# Mutating a minibinder against a DUF3870 protein

A tyrosine on a strand of the target, a DUF3870 domain-containing protein from Bacillota, lay where a helix and a strand of a 66-residue minibinder both reached it. Around it spread a sheet bordered by short loops and helices. All structures and binding effects described here were computed, and none was measured.

Target sequence: MDSSIPSDKIPISLYIIGEARTNADNAITRIYGSFYMAFEVDRKTELVRSFNCTHTLALTEEYLSRLFLGKKFSEIGSWLDPILLQSYGGSSRRAIVSAYHDALKRFRSLSEYESKGT

Starting binder sequence: SDEDDDEPGNYELVMRMKKGDEPVIAEQDLRNRSKRQARAIKRFFARAARKHGYEDIEIIIVKVSQ

Predicted structure:
């Protein structure tokens, strides 16, 4: 590992991509092959600062953004699935939950690497 | 030509951009994707990056041998 990178050059936010496959008949699967979410997460607070996802409807991305923005990224998994089951009437619930957990795995890997690289 | 775009393949997306002075490099494995799908993914990430204030965005799709 290259330890020559100065600490003041480490980004203050993490950029994280999560991926999940969707049903083959789903338009997202046909266009992209997968459902993608991208998160910008503050390193110090773990708050989600930015969110995007692949979508066919802008309202879907807007709705999911309201769920994620301002939340502590590592804690979202404790409530995401129940909230979506209760309140999200679309067919992509499993893909959203799976993509979040994929992103969470990458978040944890980046956090471990940063901790060891000090 | 259009049929070649829809053939399954393996690609890699490599993204280089910055926000202020902070560089971002991201790589995404695009296994079992058509070229058309890979281009759509590139467009999605490019649009997302621009929307969120990233600059000097360079995103490339590289075909990976089987």
């Amino acid at each position: 590992m290259d330890s020559s990178i100065p600490s003041d050059k480490i980004p203050i936010s993490l950029y994280i991509i999560g991926e999940a496959r969707t049903n083959a008949d789903n338009a997202i699967t046909r266009i992209y092959g997968s459902f993608y979410m991208a998160f910008e997460v503050d390193r110090k607070t773990e708050l989600v600062r930015s969110f995007n996802c692949t979508h066919t409807l802008a309202l879907t991305e807007e709705y999911l953004s309201r769920l994620f923005l301002g939340k502590k990224f590592s804690e979202i998994g404790s409530w995401l699935d129940p909230i979506l089951l209760q309140s999200y009437g679309g067919s992509s619930r499993r893909a959203i939950v799976s993509a979040y957990h994929d992103a969470l795995k990458r978040f944890r890997s980046l956090s471990e690497y940063e901790s060891k690289g000090t | 030509s259009d049929e070649d775009d829809d053939e399954p393949g393996n690609y890699e997306l490599v993204m280089r951009m910055k926000k202020g002075d902070e560089p971002v490099i991201a790589e995404q494995d695009l296994r079992n994707r058509s070229k058309r799908q890979a281009r759509a993914i590139k467009r999605f990430f490019a649009r997302a990056a621009r929307k969120h204030g990233y600059e000097d965005i360079e995103i490339i799709i590289v075909k990976v041998s089987q």

That tyrosine was the target's Tyr36, flanked in the site by Tyr15 and Tyr32. Each candidate was made by mutating the working design, the best binder so far, and was compared with it.

## Asp29→Glu + Ile41→Ser

Binder Asp29 grazed target Glu19, while Ile41, on the binder's interface helix, rested against target Tyr32 and Tyr36. The candidate ranked lower, and the starting design stayed. No reliable pose emerged, so its contacts were unknown. A small, polar serine may have covered the two rings poorly, though Glu29 could also have contributed.

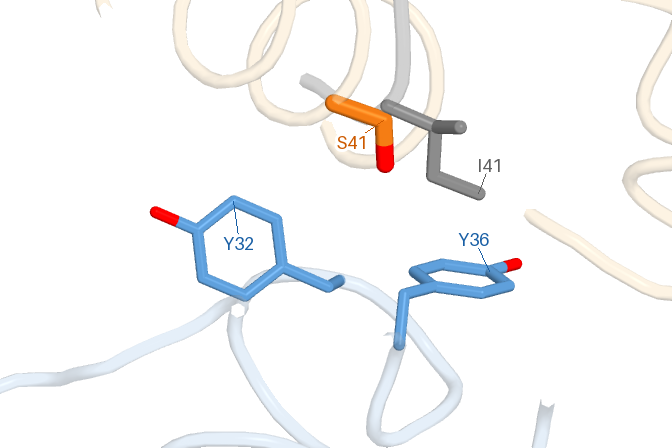
Ile41→Ser near target Tyr32 and Tyr36, with the old side chain gray, the new one orange and target residues blue. These views use one predicted model apiece and draw its polar contacts as dashes; the discussion ignores those that don't recur across predictions.

## Arg33→Ile + Tyr54→Met

Binder Arg33 formed a salt bridge with target Glu19 and hydrogen bonds to Ser34, Tyr36 and the Tyr32 backbone. Binder Tyr54 lay against target Tyr15 and hydrogen-bonded to Glu40. This pair was predicted to impair binding and was dropped. Ile33 only brushed target Tyr32 and Gly33, and Met54 kept just the Tyr15 contact. Losing hydrogen-bonding groups at both positions was a plausible cause.

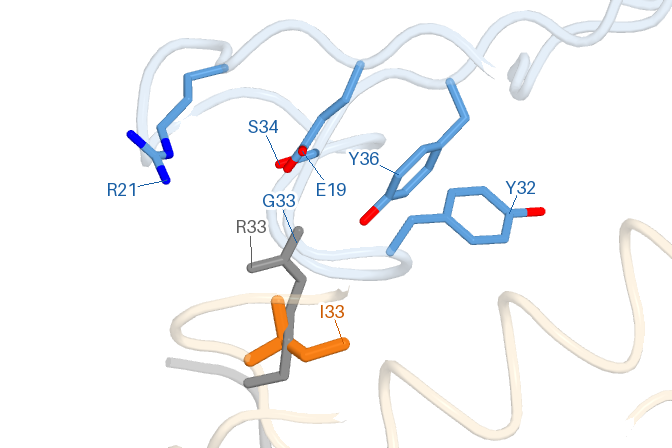
Arg33→Ile with target Glu19, Tyr32, Ser34 and Tyr36.

## Gln28→Asn + Tyr54→Val

From a binder strand, Gln28 hydrogen-bonded to target Glu19 and Arg106 and leaned on Tyr36. Binder Tyr54 touched target Tyr15 and Glu40. The modelled interaction got weaker, so neither mutation was kept. Asn28, one carbon shorter, scarcely reached target Arg106, and Val54 retained only Tyr15. Binder Lys19 also lost its salt bridge to target Glu40. Both replacements were probably too short for the original polar partners.

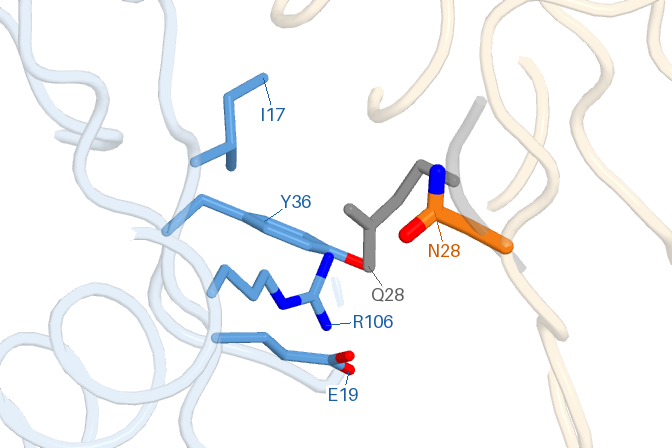
Gln28→Asn with target Ile17, Glu19, Tyr36 and Arg106.

## Asn32→Asp + Ile59→Val

Binder Asn32 made glancing contact with target Arg21, and Ile59 had no lasting contact with the target. The candidate outperformed the starting design in silico and became the working design. Asp32 still only grazed Arg21, and Val59 remained off the interface. A negative charge near the target arginine might have helped, but the contacts did not clearly explain the gain.

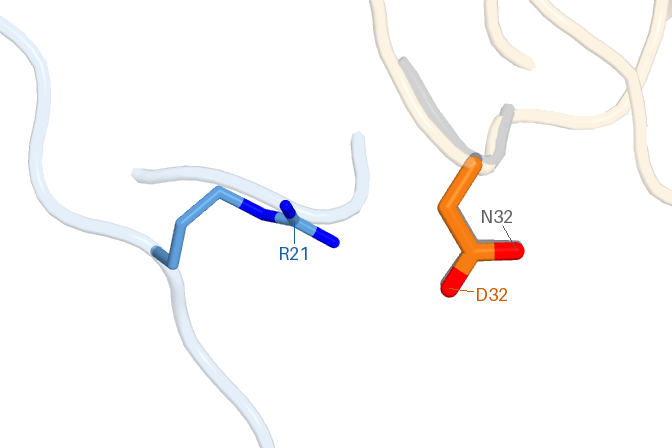
Asn32→Asp beside target Arg21.

## Asp32→Asn + Ala40→Trp

Binder Asp32 sat at the fringe of target Arg21, and helical Ala40 lay against target Tyr32. This candidate was expected to be a weaker binder and was set aside. Asn32 stayed marginal, while Trp40 touched target Ile31 as well as Tyr32. The added contact did not bring a net benefit, perhaps because the bulky ring fitted awkwardly or because the charge at position 32 was gone.

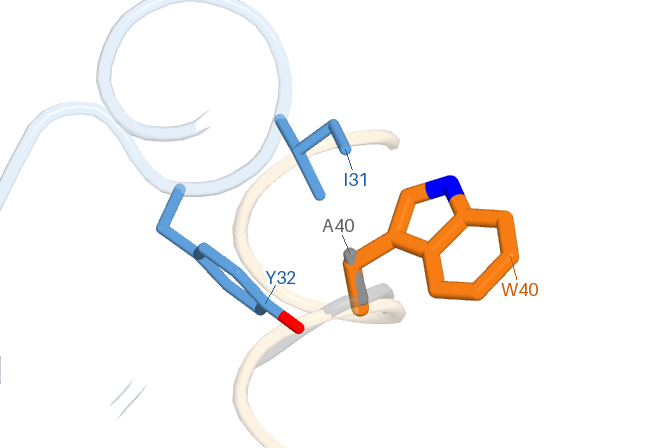
Ala40→Trp with target Ile31 and Tyr32.

## Arg33→Trp + Phe44→Leu

Binder Arg33 held its polar network around target Glu19, Ser34 and Tyr36, while Phe44 covered target Tyr32, Cys53 and Thr54. The candidate ranked far lower and was discarded. Its pose was too uncertain to read. Tryptophan may have crowded the target loop, or leucine may have covered too little of the surface under Phe44.

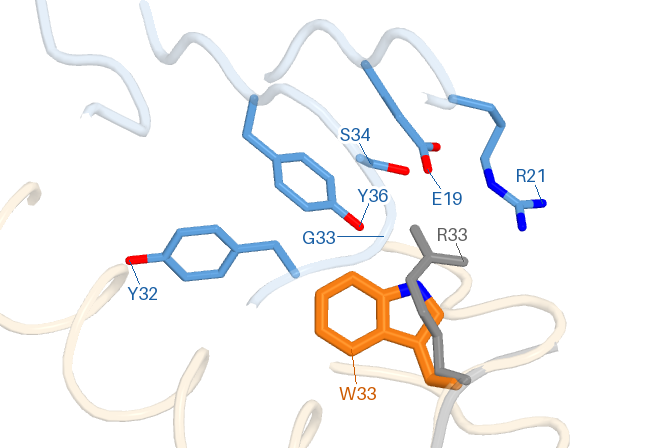
Arg33→Trp, laid onto the earlier design's pose, with target Glu19, Tyr32, Ser34 and Tyr36.

## Met17→Gln + Glu22→Trp

Binder Met17 rested on target Tyr15, and Glu22 on Ile12 in the target's N-terminal loop. Together the mutations were predicted to impair binding severely, and the working design stood. Gln17 found no steady partner, and Trp22 met target Ile5 instead. The binder also lost the contacts of Lys19 with target Glu40 and of Val24 with target Tyr15, suggesting that this whole edge had loosened.

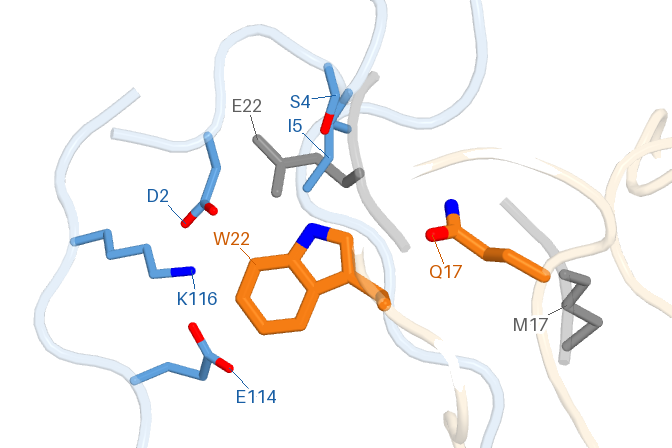
Glu22→Trp and Met17→Gln, with the old binder laid onto the new pose, and target Asp2, Ser4, Ile5, Glu114 and Lys116.

## Gln37→Tyr + Phe44→Trp

Binder Gln37 hydrogen-bonded to the backbone of target Thr29 and Arg30 and touched Ile31 and Tyr32. Binder Phe44 lay over target Tyr32, Cys53 and Thr54. The modelled interaction became much weaker, and both mutations were dropped. Tyr37 bonded to target Ser34 and Tyr36, while binder Arg33 lost its bonds to Tyr36 and the Tyr32 backbone. Trp44 kept target Cys53 and Thr54 but not Tyr32. The larger rings apparently disturbed the fit around that tyrosine.

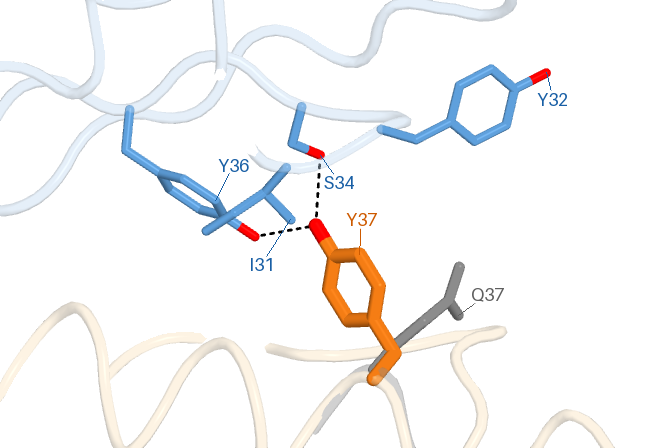
Gln37→Tyr, with the old binder laid onto the new pose, and target Ile31, Tyr32, Ser34 and Tyr36.

## His52→Phe

Near the end of the binder helix, His52 lay against target Ser50 and Asn52, hydrogen-bonding to Asn52 and the Phe51 backbone. The candidate was expected to be a much stronger binder and became the working design.

Phe52 gave up those hydrogen bonds but nestled among target Tyr15, Ala38, Phe39, Glu40, Ser50, Phe51 and Asn52. Because the mutation came alone, the gain could be assigned to it. This patch of sheet seemed to favor a nonpolar ring, which costs less to remove from water than histidine does and here bridged neighboring strands.

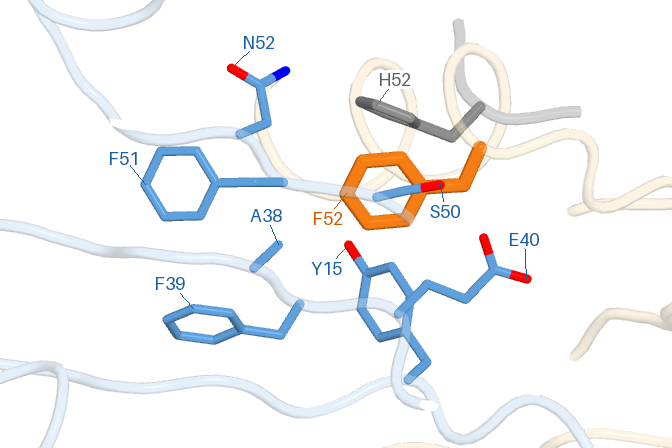
His52→Phe with target Tyr15, Ala38, Phe39, Glu40, Ser50, Phe51 and Asn52.

## Gln28→Phe + Ala40→Pro

Binder Gln28 touched target Ile17 and hydrogen-bonded to Glu19 and Arg106, while Ala40 faced target Tyr32. The candidate underperformed in silico and was not retained. Phe28 lay against target Tyr15 and Ile17 without the hydrogen bonds, and Pro40 met Ile31 and Tyr32. Binder Gln37 also lost its hold on target Arg30 and Tyr32. Unpaired target charges or a proline-distorted helix could each have been responsible.

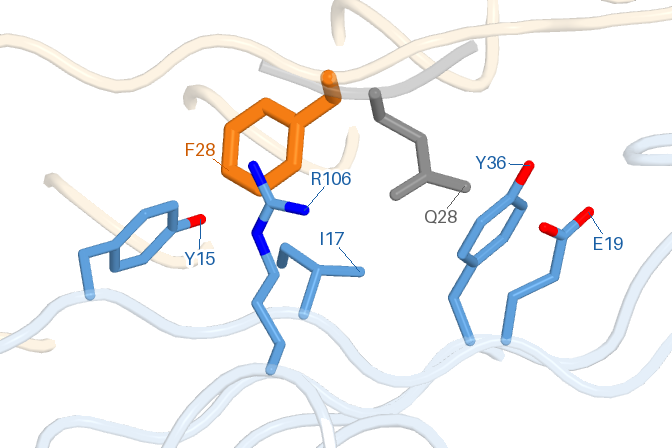
Gln28→Phe with target Tyr15, Ile17, Glu19, Tyr36 and Arg106.

## Gln28→Val + Tyr54→Val

Binder Gln28 linked target Glu19 and Arg106. Tyr54 now hydrogen-bonded to the backbone of target Ser13 while resting on Tyr15. A much weaker interaction was modelled, leaving the working design unchanged. Val28 barely reached target Ile17 and Tyr36, and Val54 had no stable contact. Binder Glu22 and Val24 also lost contacts with the target's N-terminal loop. Valine probably lacked both the reach and the polarity these sites used.

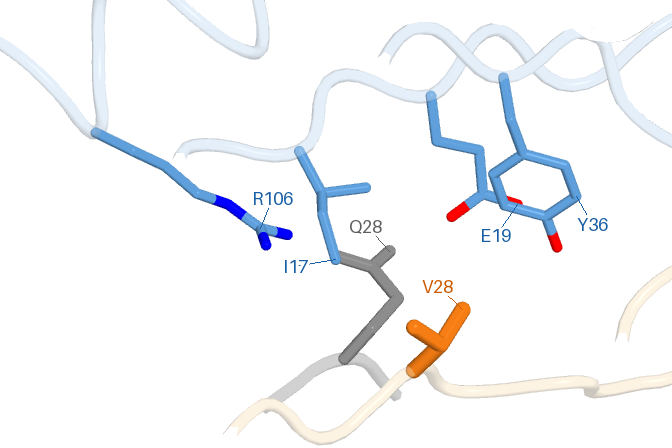
Gln28→Val with target Ile17, Glu19, Tyr36 and Arg106.

## Arg33→His + Ile41→Val

Binder Arg33 paired with target Glu19 and hydrogen-bonded to Ser34, Tyr36 and the Tyr32 backbone. Binder Ile41 sat against target Tyr32 and Tyr36. The pair was predicted to improve binding and was carried forward.

His33 kept the bonds to target Tyr36 and the Tyr32 backbone, but not those to Glu19 or Ser34. Val41 still touched both tyrosines. New contacts joined binder Leu30, Gln37 and Ala40 to target Tyr36, Gly33 and Ile31, respectively. Smaller side chains with suitable chemistry may have let the surfaces settle closer, although neither mutation was tested alone.

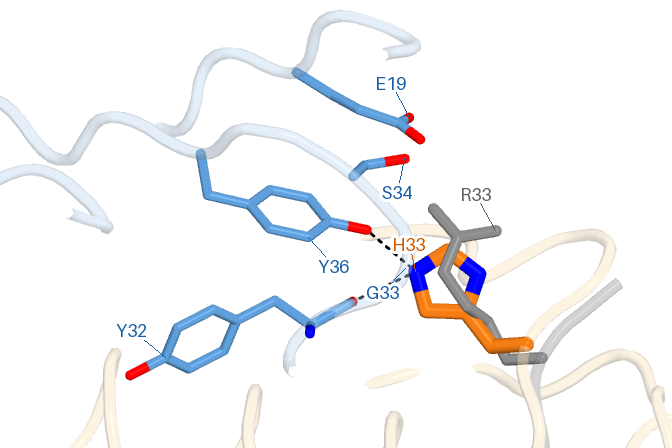
Arg33→His with target Glu19, Tyr32, Gly33, Ser34 and Tyr36.

## Glu22→Val + Ala38→Val

Binder Glu22 lay along target Pro11 and Ile12 and hydrogen-bonded to the Ile12 backbone, whereas Ala38 had no steady target partner. The candidate ranked lower and was dropped. Val22 merely brushed Ile12, and Val38 stayed clear of the target. Losing the loop contact was a likely cost, though valine also suits a helix less well than alanine does.

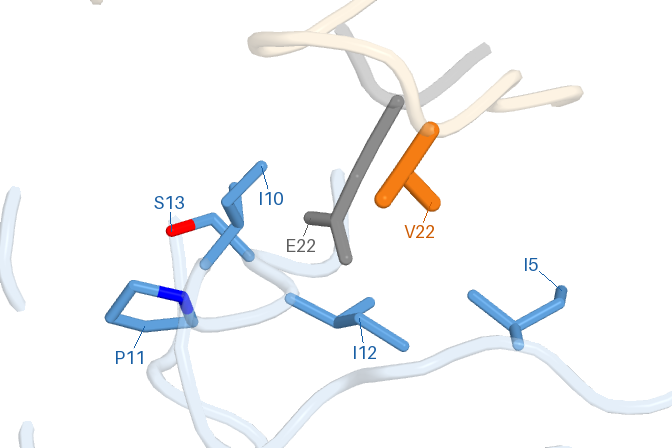
Glu22→Val with target Ile10, Pro11, Ile12 and Ser13.

## Met15→Ile + Ile25→Val

Binder Met15 touched target Tyr15, and Ile25 made no persistent target contact. Predicted binding was essentially unchanged, so the working design stayed. Ile15 preserved the Tyr15 contact and Val25 remained uninvolved, although binder Leu30 slipped off target Tyr36. Either nonpolar side chain seemed adequate at position 15.

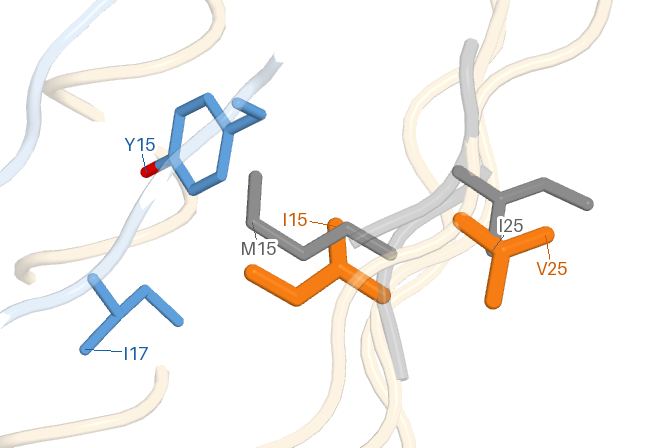
Met15→Ile and Ile25→Val with target Tyr15 and Ile17.

## Met15→Ile + Gln28→Phe

Binder Met15 lay on target Tyr15, while Gln28 rested on target Ile17 and Tyr36 and bonded to Glu19 and Arg106. This combination underperformed in silico and was rejected. Ile15 again met Tyr15, but Phe28 kept only Ile17, and the backbone of binder Glu27 lost its bond to target Arg106. Since Ile15 had just been tolerated, Phe28 was the likelier cause.

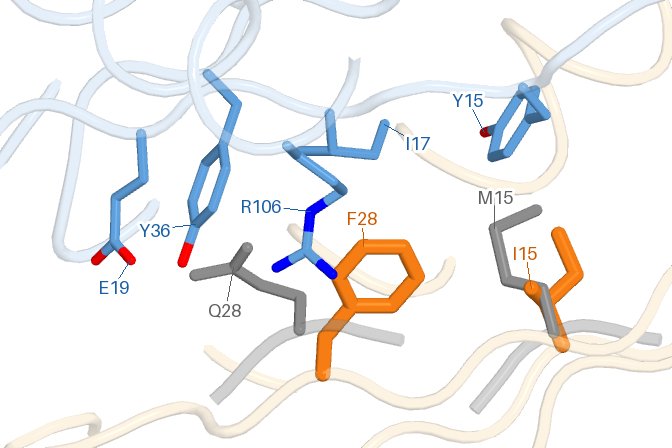
Gln28→Phe and Met15→Ile with target Tyr15, Ile17, Glu19, Tyr36 and Arg106.

## Gln28→Phe

Here the only residue mutated was binder Gln28, with its hydrogen bonds to target Glu19 and Arg106 and its contacts with Ile17 and Tyr36. The candidate was expected to be a weaker binder, and glutamine stayed. Phe28 touched only Ile17, and the bond from binder Glu27 to target Arg106 disappeared again. This isolated the cost of the mutation. An amide can both donate and accept hydrogen bonds, which probably suited these oppositely charged partners as a phenyl ring could not.

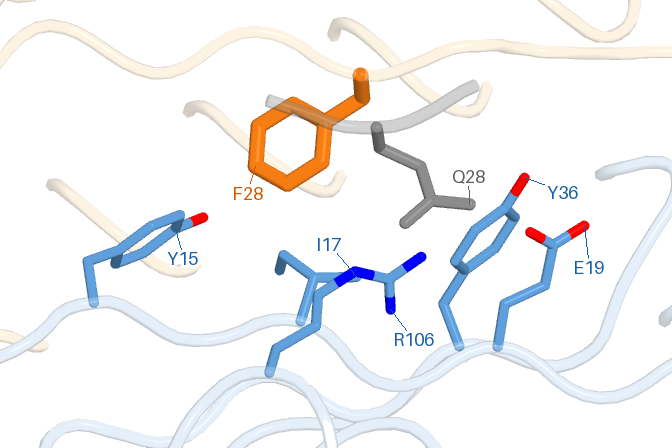
Gln28→Phe with target Tyr15, Ile17, Glu19, Tyr36 and Arg106.

## Glu22→Val + Ile61→Val

Binder Glu22 held target Pro11 and Ile12, while Ile61 lay off the interface. The modelled interaction weakened, and the pair was discarded. Neither valine made steady target contact. With Val22 now present in two lower-ranked candidates that had different second mutations, the lost hold on the loop was the simplest explanation.

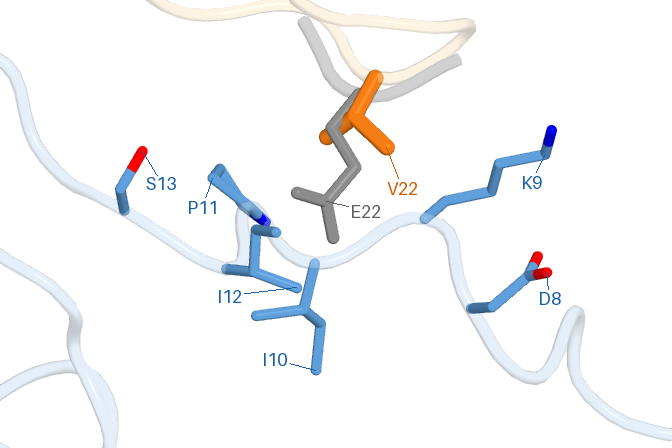
Glu22→Val with target Lys9, Ile10, Pro11, Ile12 and Ser13.

## Glu27→Lys + Gln37→Ala

Binder Glu27 bonded through its backbone to target Arg106. Binder Gln37 hydrogen-bonded to the backbone of target Thr29 and Arg30 and touched Tyr32 and Gly33. The candidate ranked about level with the working design, which was retained. Lys27 kept the backbone bond, while Ala37 touched only target Tyr32. The glutamine's hydrogen bonds therefore seemed dispensable, unless the two mutations offset each other.

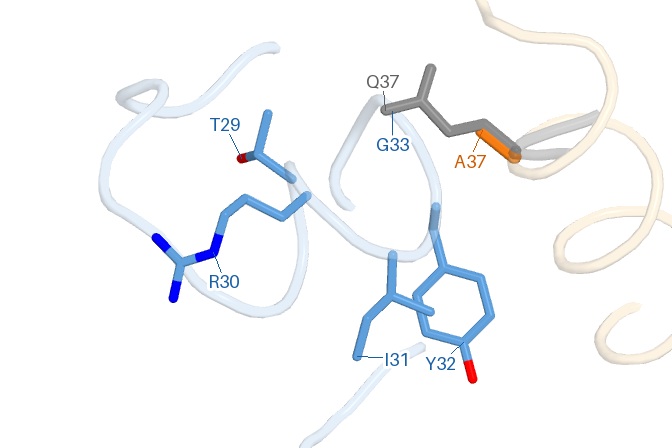
Gln37→Ala with target Thr29, Arg30, Ile31, Tyr32 and Gly33.

## The resulting design

The best design carried Asn32→Asp + Arg33→His + Ile41→Val + His52→Phe + Ile59→Val. It ranked far higher than the start, and its interface was predicted with confidence.

Final binder sequence: SDEDDDEPGNYELVMRMKKGDEPVIAEQDLRDHSKRQARAVKRFFARAARKFGYEDIEVIIVKVSQ

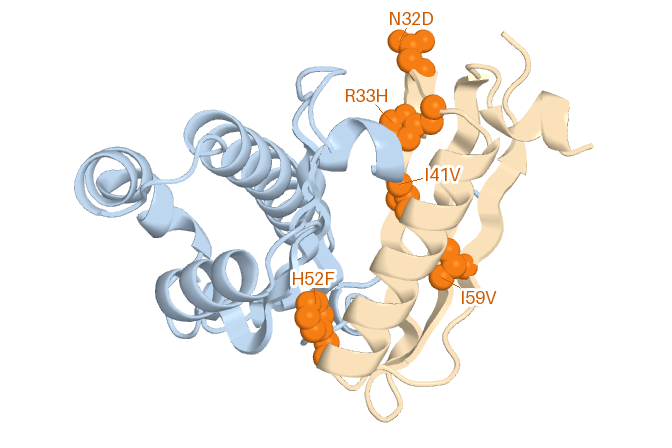
The final complex, with the target pale blue, the binder pale orange and side chains that differ from the start as orange spheres.

## What this target wants from a binder

The predictions favored nonpolar cover over the target's sheet, most clearly from phenylalanine at binder position 52, between target Tyr15, Ala38 and Ser50. Binder Val41, Phe44 and Phe45 extended that cover across target Tyr36, while Met15 and Met17 rested on Tyr15.

Around this core, they favored polar groups with the right reach: binder Gln28 for target Glu19 and Arg106, Glu22 for the Ile12 backbone, and Tyr54 for Ser13 and Tyr15. At binder position 33, histidine kept the bonds to target Tyr32 and Tyr36 without needing a salt bridge. Apart from Phe52 and Gln28, support for these choices came from paired mutations or contacts alone, and the role of binder Asp32 remained unclear.

The predictions argued against phenylalanine at binder position 28 and, less directly, against shortening positions 22, 28 or 54. Candidates with tryptophan at 22, 33, 40 or 44, proline at 40 or serine at 41 also ranked lower, each alongside a second mutation. Nonpolar bulk was favored where it spanned the sheet, and generally disfavored where it displaced a polar link at the rim.